Engineer: The target is acireductone dioxygenase from Pseudomonas, and the site spans a strand near its N-terminus, the neighbouring loops and its acidic C-terminal tail. The binder is a 75-residue miniprotein.

Target sequence: MSYVAVYPVATPDTPNKVLTHFDDIRSTLAEHGVRFERWQPGFIEKGASDTAMIAAYQPQIDTLGYAAAEVASVTRDHPQKDELRAQFLDERRYSEDEARFFIAGQGLFSLHIGDYVYGVRCEKNDLLVIPAGLPHWFDMGDNPHCVTLRLFNTVEGHVPDFTGDTLARLFPGLDD

Starting binder: DPNADLERRYGFELDIEPAPDGRRLYVRATFRRREDGEVAEDPFYVPAPGGDRRAFKRQLMAGIREAAARVEARR

The two are predicted to dock like this:
């Protein structure tokens, strides 16, 4: 299920709040400029191309106003799954919003906001938009199942700016 | 298993704080029944994490299921 777990930075093993209702997740994230939505599922045939997957969600994509969309797909059979997982586990920020819609599977976004980390578990039909400059990391888990739309304006806006902070290693991952 | 069905019937939200004994956490679980939106709270204790995150998650989820069962039994 989708949820938000809020961790004080001082006690990374213990959340002080867990939210599972859509409206509570959305309103809590909105306090920090983070957008959370749930879209109706599009029709996608088994084995659909990236182009077909994008087309299935084109009306919703158009409402967001980003210049481009691409599909990012990592499954347990991916030959580079461990390397891809590792790429996203260190704290970073981007110069543009990170907009991610889940076509299938799940992932954990961890948002570093002041003295807290907001663990946001996303799954199929969830849209998360993390505003530019917000430090975060992402865990697709030990056995990934993560098929997402990435929505963006520029390629430069997707070059990660790693903070050098090792804080991320203290917090629960997707499988924890 | 009627407890497995409770997860589908109830949404939950948690507020968690240290217990006075320094060894456990006090969990206030608030349940919302999906069919009618009825809200009920049922608190419980769990051991504080001792470094085994999977064990802590299992204990927390078991506590939530037991609390949901008590809420359902009060219907």
């Amino acid at each position: 299920m989708s949820y938000v777990a809020v961790y004080p930075v001082a006690t990374p093993d213990t959340p002080n709040k867990v939210l599972t209702h859509f409206d509570d997740i959305r309103s809590t994230l909105a306090e920090h400029g983070v957008r959370f939505e749930r879209w109706q599922p599009g029709f996608i045939e088994k084995g659909a191309s990236d182009t077909a997957m994008i087309a299935a969600y084109q009306p919703q994509i158009d409402t967001l106003g980003y210049a481009a969309a691409e599909v990012a797909s990592v499954t347990r059979d991916h030959p580079q799954k461990d390397e891809l997982r590792a790429q996203f586990l260190d704290e970073r920020r981007y110069s543009e919003d990170e907009a991610r819609f889940f076509i299938a599977g799940q992932g954990l976004f961890s948002l570093h906001i002041g003295d807290y980390v907001y663990g946001v578990r996303c799954e199929k039909n969830d849209l998360l938009v993390i505003p530019a400059g917000l430090p975060h990391w992402f865990d697709m888990g030990d056995n990934p199942h993560c098929v997402t739309l990435r929505l963006f304006n520029t390629v430069e806006g997707h070059v990660p700016d790693f903070t050098g902070d090792t804080l991320a290693r203290l917090f629960p991952g997707l499988d924890d | 298993d009627p407890n497995a069905d409770l997860e589908r019937r109830y949404g939950f939200e948690l507020d968690i704080e240290p217990a006075p004994d320094g060894r456990r956490l006090y969990v206030r679980a608030t349940f919302r029944r999906r069919e009618d939106g009825e809200v009920a709270e049922d608190p419980f204790y769990v051991p504080a994490p001792g470094g085994d995150r999977r064990a802590f998650k299992r204990q927390l989820m078991a506590g939530i299921r037991e609390a949901a069962a008590r809420v359902e039994a009060r219907r």

How do they meet?

Analyst: The binder's first strand pairs with target Asn16 to Thr20, while its second helix faces the tail. All the structures are computer models, and every effect on binding is predicted from them, not measured.

Engineer: What happens with F12R and L14K? In that first strand, Phe12 rests against target Met1 and Thr20, and Leu14 against target Val18.

Analyst: The mutant is predicted to bind far worse than the start. The binder shifts, Arg12 finds no stable partner, and Lys14 only grazes target Asn16. Both positions lose their backbone hydrogen bonds, suggesting that charges in place of these hydrophobic side chains upset the strand pairing.

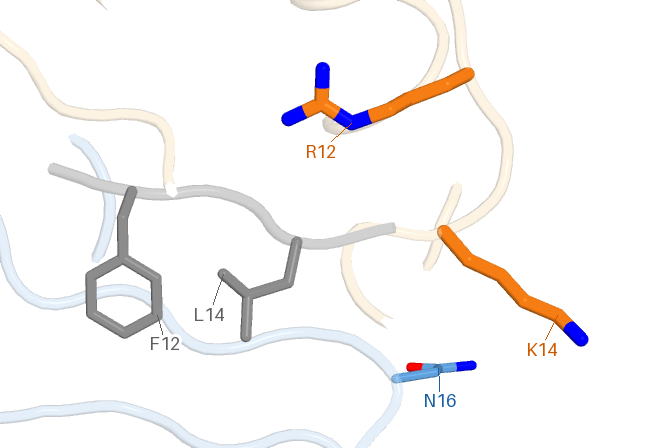
F12R and L14K near target Asn16, with the old binder laid onto the new pose, old side chains gray, new ones orange and target residues blue. Dashes in these pictures mark polar contacts in a single prediction; the text goes by what most predictions agree on, which may be fewer bonds.

Engineer: And R32P with F56V? Arg32, in the second strand, lies against target His21; Phe56, in the second helix, brushes target Asp13 and Pro15.

Analyst: That is a large predicted loss. Pro32 still meets His21, but Val56 has no lasting contact. Proline lacks a backbone NH and may distort the binder's sheet, though removing the aromatic ring could also matter.

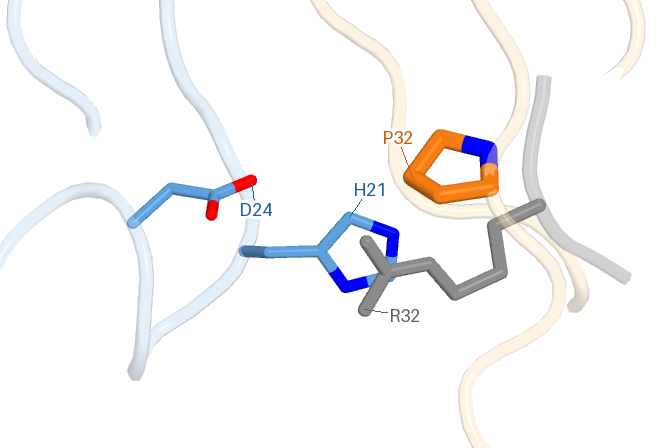
R32P beside target His21 and Asp24.

Engineer: How about R32I with G11K, where the first strand's Gly11 only skims target Thr20 and His21?

Analyst: Predicted binding is about the same as for the start. Both new side chains lean on His21, so position 32 apparently can do without a positive charge, at least alongside Lys11.

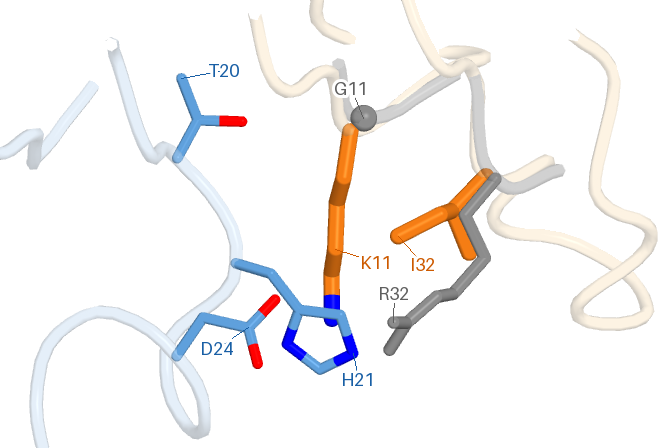
R32I and G11K with target Thr20, His21 and Asp24.

Engineer: What about R53K? From the second helix, Arg53 forms salt bridges with target Asp13 and Asp176, hydrogen-bonds to the backbone of Leu170 and Phe171, and lies along Phe171 and Pro172.

Analyst: It is predicted to be tolerated, with no gain, so the start remains the best design so far. Lys53 keeps the Phe171 hydrogen bond and touches Asp176, but loses the salt bridges. Binder Arg54 now pairs with Asp176, which may compensate.

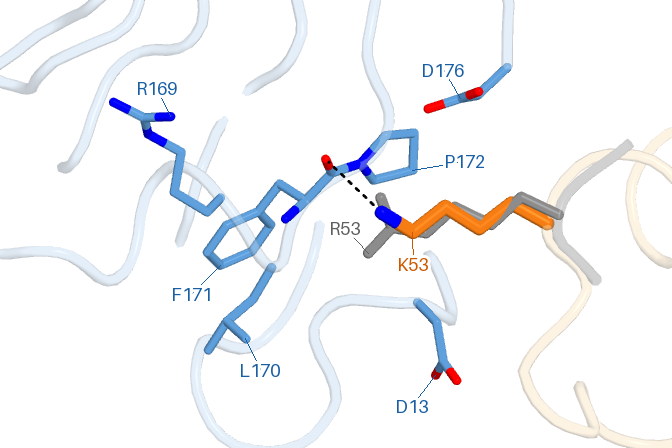
R53K among target Asp13, Leu170, Phe171, Pro172 and Asp176.

Engineer: Take E13A with R34I. Glu13, in the first strand, contacts target Leu19, His21 and Asp24, while Arg34 sits in a loop with no regular target partner.

Analyst: This mutant is predicted to bind better, and both mutations carry forward. Ala13 only lightly meets target Val18, Leu19 and Asp24, and Ile34 stays unengaged. The likely benefit is removing a negative charge beside the negative Asp24, although R34I could contribute.

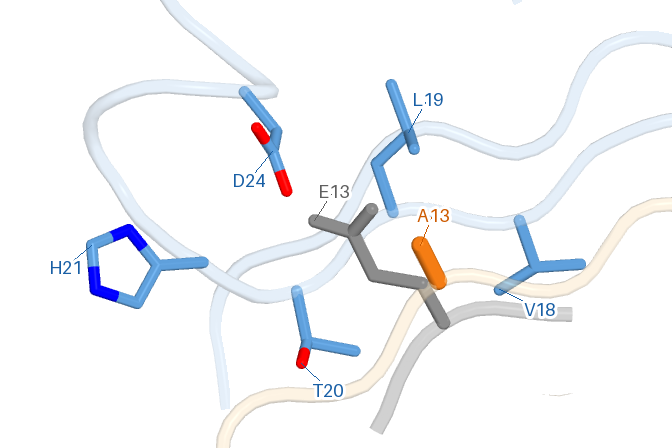
E13A facing target Val18, Leu19, His21 and Asp24.

Engineer: On that background, what do F12Y and M61R do? Phe12 contacts target Met1 and Thr20; Met61, in the second helix, has no consistent contact.

Analyst: The modelled interaction hardly changes. Tyr12 preserves the packing and the backbone pairing with Thr20, as a similar ring might, and Arg61 remains off the interface.

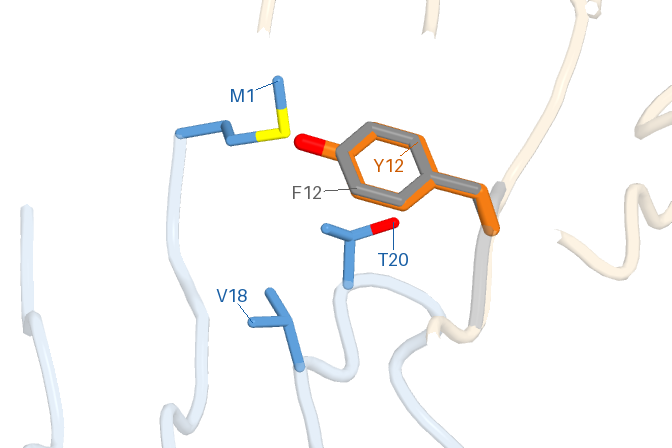
F12Y with target Met1, Val18 and Thr20.

Engineer: And F12Y alone, replacing that same ring?

Analyst: Again it is predicted to be tolerated, and it isn't kept. Tyr12 holds on to target Thr20 but here lacks the Met1 contact. The hydroxyl seems to add nothing, and the comparison suggests M61R has little effect either.

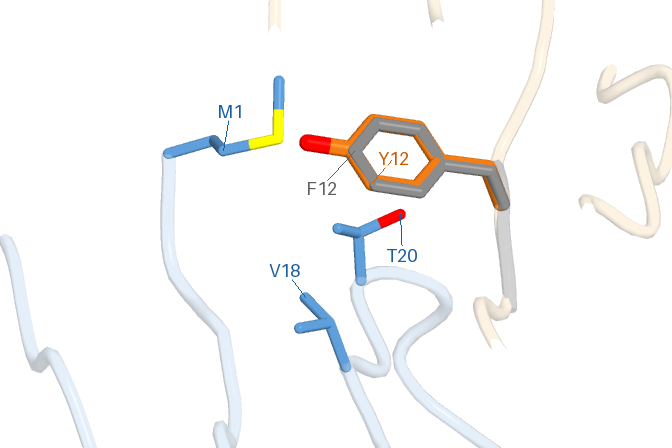
F12Y as a single mutation, near target Met1, Val18 and Thr20.

Engineer: What of I16T with R53N? Ile16, in the first strand, sits against target Pro15 and Asn16 and pairs with the Asn16 backbone. Arg53 spans target Asp13 and the tail.

Analyst: The modelled interaction gets much weaker. Thr16 retains the pairing and adds a hydrogen bond to the Pro15 backbone, while Asn53 reaches only target Pro172 and Asp176. Both are short and polar, so lost packing is plausible at either position.

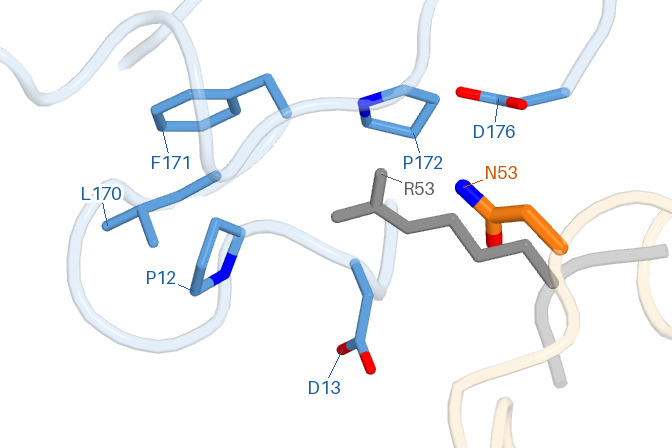
R53N with target Asp13, Phe171, Pro172 and Asp176.

Engineer: Consider D15L and F56H. In the best design so far, the first strand's Asp15 grazes target Asn16 and Lys17, and Phe56 rests on target Pro15.

Analyst: Together they give a predicted loss. Leu15 lies against Lys17, and His56 hydrogen-bonds to target Thr14. These contacts may not repay losing an acid near the lysine or a nonpolar ring on the proline.

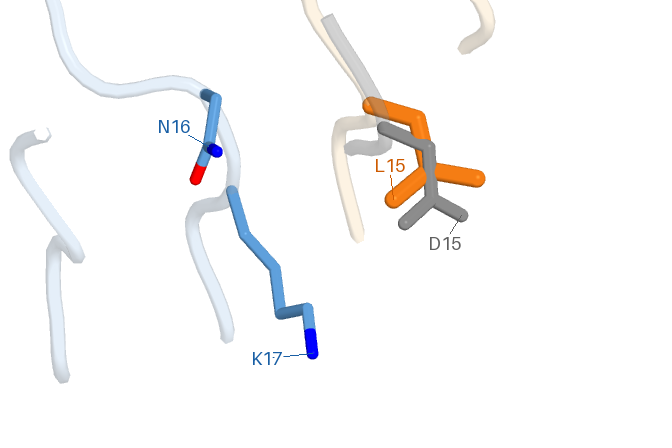
D15L beside target Asn16 and Lys17.

Engineer: How do I16Y and R32K fare? Ile16 fits against target Pro15 and Asn16, and Arg32 now has a hydrogen bond to target His21 and a salt bridge to Asp24.

Analyst: They are predicted to be severely damaging. The binder can't be placed reliably, so there are no new contacts to interpret. Tyrosine may be too bulky at position 16, but its effect can't be separated from that of R32K.

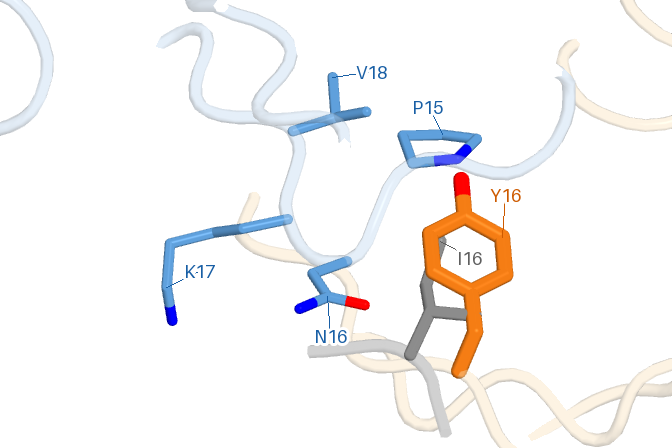
I16Y with target Pro15, Asn16, Lys17 and Val18.

Engineer: And A13Y with P49Y? Ala13 just reaches target Val18, Leu19 and Asp24, while Pro49, in a loop, touches target Asp13.

Analyst: Predicted binding stays level, and neither is retained. Tyr13 hydrogen-bonds to target Lys17 and covers Leu19 and Asp24, while Tyr49 still meets Asp13. Binder Arg53 loses its hydrogen bond to target Phe171, perhaps offsetting the added contacts.

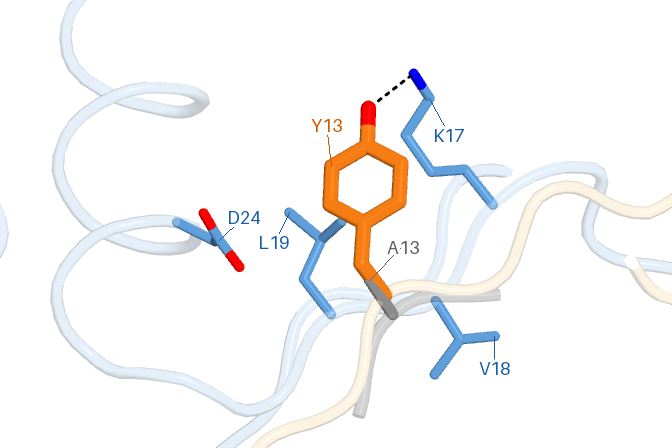
A13Y among target Lys17, Val18, Leu19 and Asp24.

Engineer: What does D5E do? Asp5 is in the first helix, with no persistent target contact.

Analyst: It is predicted to be advantageous and joins the best design so far. Glu5 doesn't engage the target either, so the contacts don't explain this. Glutamate generally suits helices better than aspartate and might steady the binder.

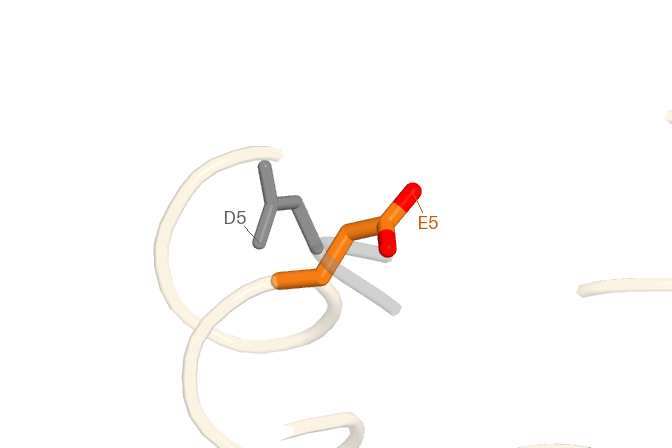
D5E, with no target residue close enough to draw.

Engineer: Then E7V with G11L? Glu7, in the first helix, lies against target Met1, and Gly11 skims target Thr20 and His21.

Analyst: That mutant is predicted to bind worse. Leu11 reaches His21, but Val7 lets go of Met1, and binder Arg32 loses its salt bridge to target Asp24. Either the shorter side chain at 7 or the added bulk at 11 could be responsible.

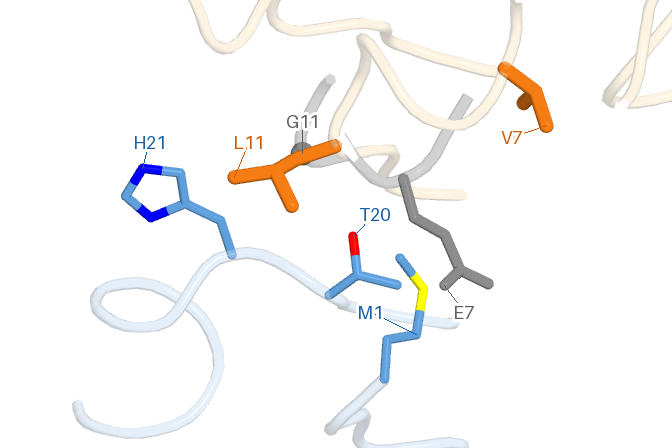
G11L and E7V near target Met1, Thr20 and His21.

Engineer: What about G11T with R53M? That replaces the same glycine, plus the arginine that bridges target Asp13 and Asp176 and bonds to the tail's backbone.

Analyst: The modelled interaction gets stronger, and both mutations are kept. Thr11 nestles against target Thr20 and His21, hydrogen-bonding to the histidine. Met53 lies across target Asp13, Phe171, Pro172 and Asp176, while binder Arg54 and Lys57 take up polar contacts with Asp176. Since lysine is also tolerated at 53, length may matter more than charge there, though neither mutation can be credited alone.

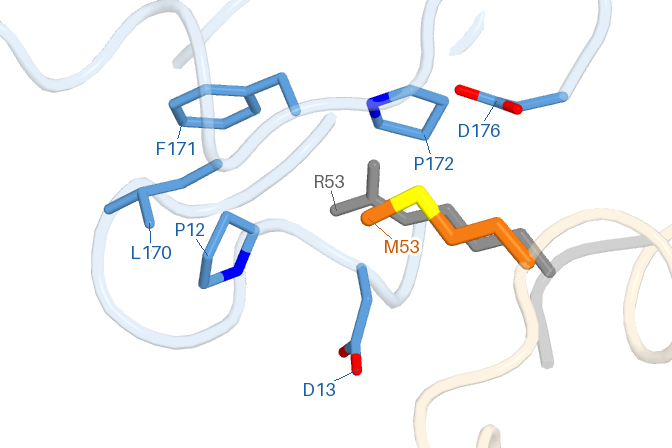
R53M among target Asp13, Phe171, Pro172 and Asp176.

Engineer: From there, how about E7V with F12T? Glu7 and Phe12 both touch target Met1, and the ring also meets Thr20.

Analyst: The predicted loss is large. Thr12 keeps the backbone hydrogen bonding to Thr20 but not the packing, and neither new residue holds Met1. Strand pairing alone seems insufficient at this end of the site.

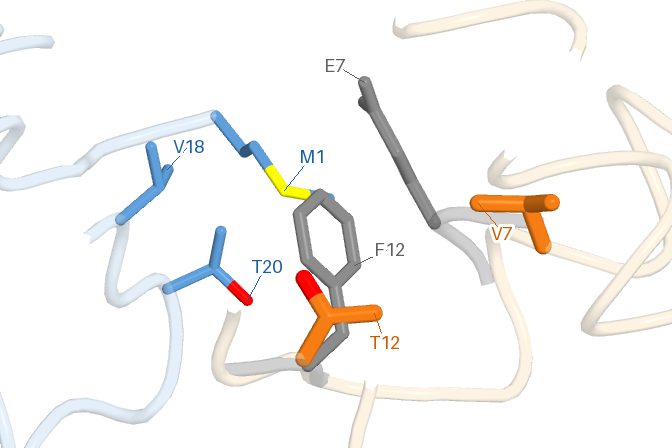
F12T and E7V with target Met1, Val18 and Thr20.

Engineer: And L14M with K57I? Leu14 meets target Val18 through both backbone and side chain. Lys57, in the second helix, touches target Asp176 and hydrogen-bonds to its backbone.

Analyst: This pair is predicted to bind much worse. Met14 keeps the Val18 contacts, while Ile57 touches Asp176 without the hydrogen bond. Binder Arg54 also releases target Asp175, and Phe56 leaves target Pro15. A branched, uncharged residue may unseat the helix from the acidic tail, though methionine could also fit less well.

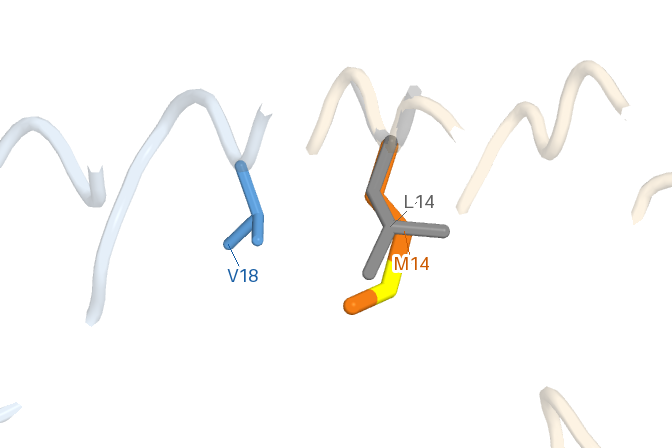
L14M beside target Val18.

Engineer: What if that lysine on target Asp176 changes alone, as K57R?

Analyst: No real change is predicted, so lysine stays. Arg57 touches Asp176 without the backbone hydrogen bond, and binder Asp15 loses a salt bridge to target Lys17. A long, positive side chain at 57 may therefore count for more than that particular hydrogen bond.

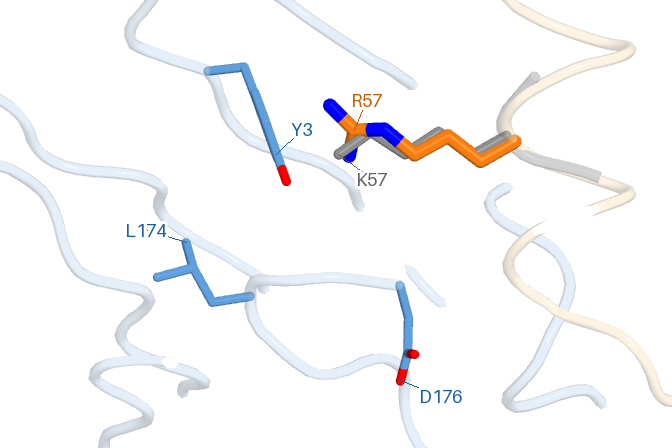
K57R near target Tyr3, Leu174 and Asp176.

Engineer: How about F12M with R54M? Phe12 rests on target Met1 and Thr20. Arg54, in the second helix, forms salt bridges with target Asp142 and Asp176 and bonds to the Asp175 backbone.

Analyst: The modelled interaction gets weaker. Met12 retains only the backbone bonding to Thr20, and Met54 merely touches Asp176. Losing the ring, the charge or both probably accounts for it.

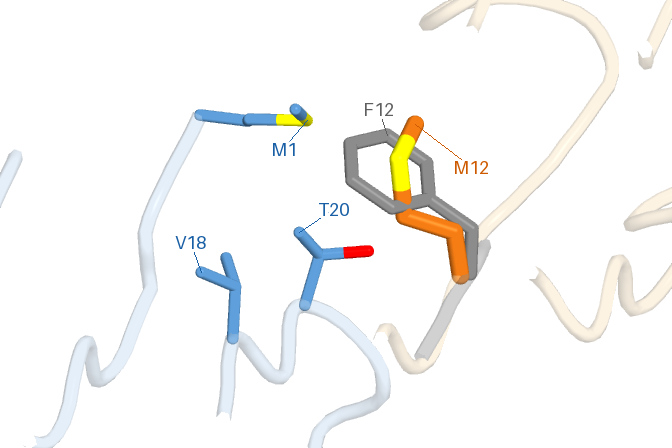
F12M with target Met1, Val18 and Thr20.

Engineer: Which design is best overall?

Analyst: The one carrying D5E, G11T, E13A, R34I and R53M. It is predicted to bind far better than the start, and its interface is modelled with confidence.

Final binder: DPNAELERRYTFALDIEPAPDGRRLYVRATFRRIEDGEVAEDPFYVPAPGGDMRAFKRQLMAGIREAAARVEARR

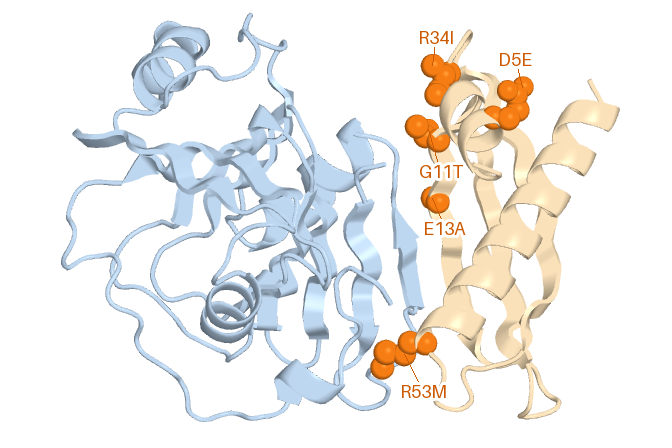
The whole final complex, with the target pale blue, the binder pale orange and side chains that differ from the start as orange spheres.

Engineer: So what does this target want from a binder?

Analyst: The predictions favor a strand paired with target Asn16, Val18 and Thr20, carrying an aromatic ring at binder position 12, leucine at 14 and isoleucine at 16. Around that core, they favor a small hydrogen-bonding residue at 11 beside target His21, an uncharged one at 13 near target Asp24, and an acid at 15 facing target Lys17.

On the second helix, they favor a long side chain at 53 across target Phe171 and Pro172, phenylalanine at 56 on target Pro15, and positive charges at 54 and 57 for the acidic tail.

They disfavor charges at 12 and 14, tyrosine or threonine at 16, proline at 32, valine at 7 and a short polar residue at 53. Most of these preferences come from paired mutations, so each position's share remains an inference.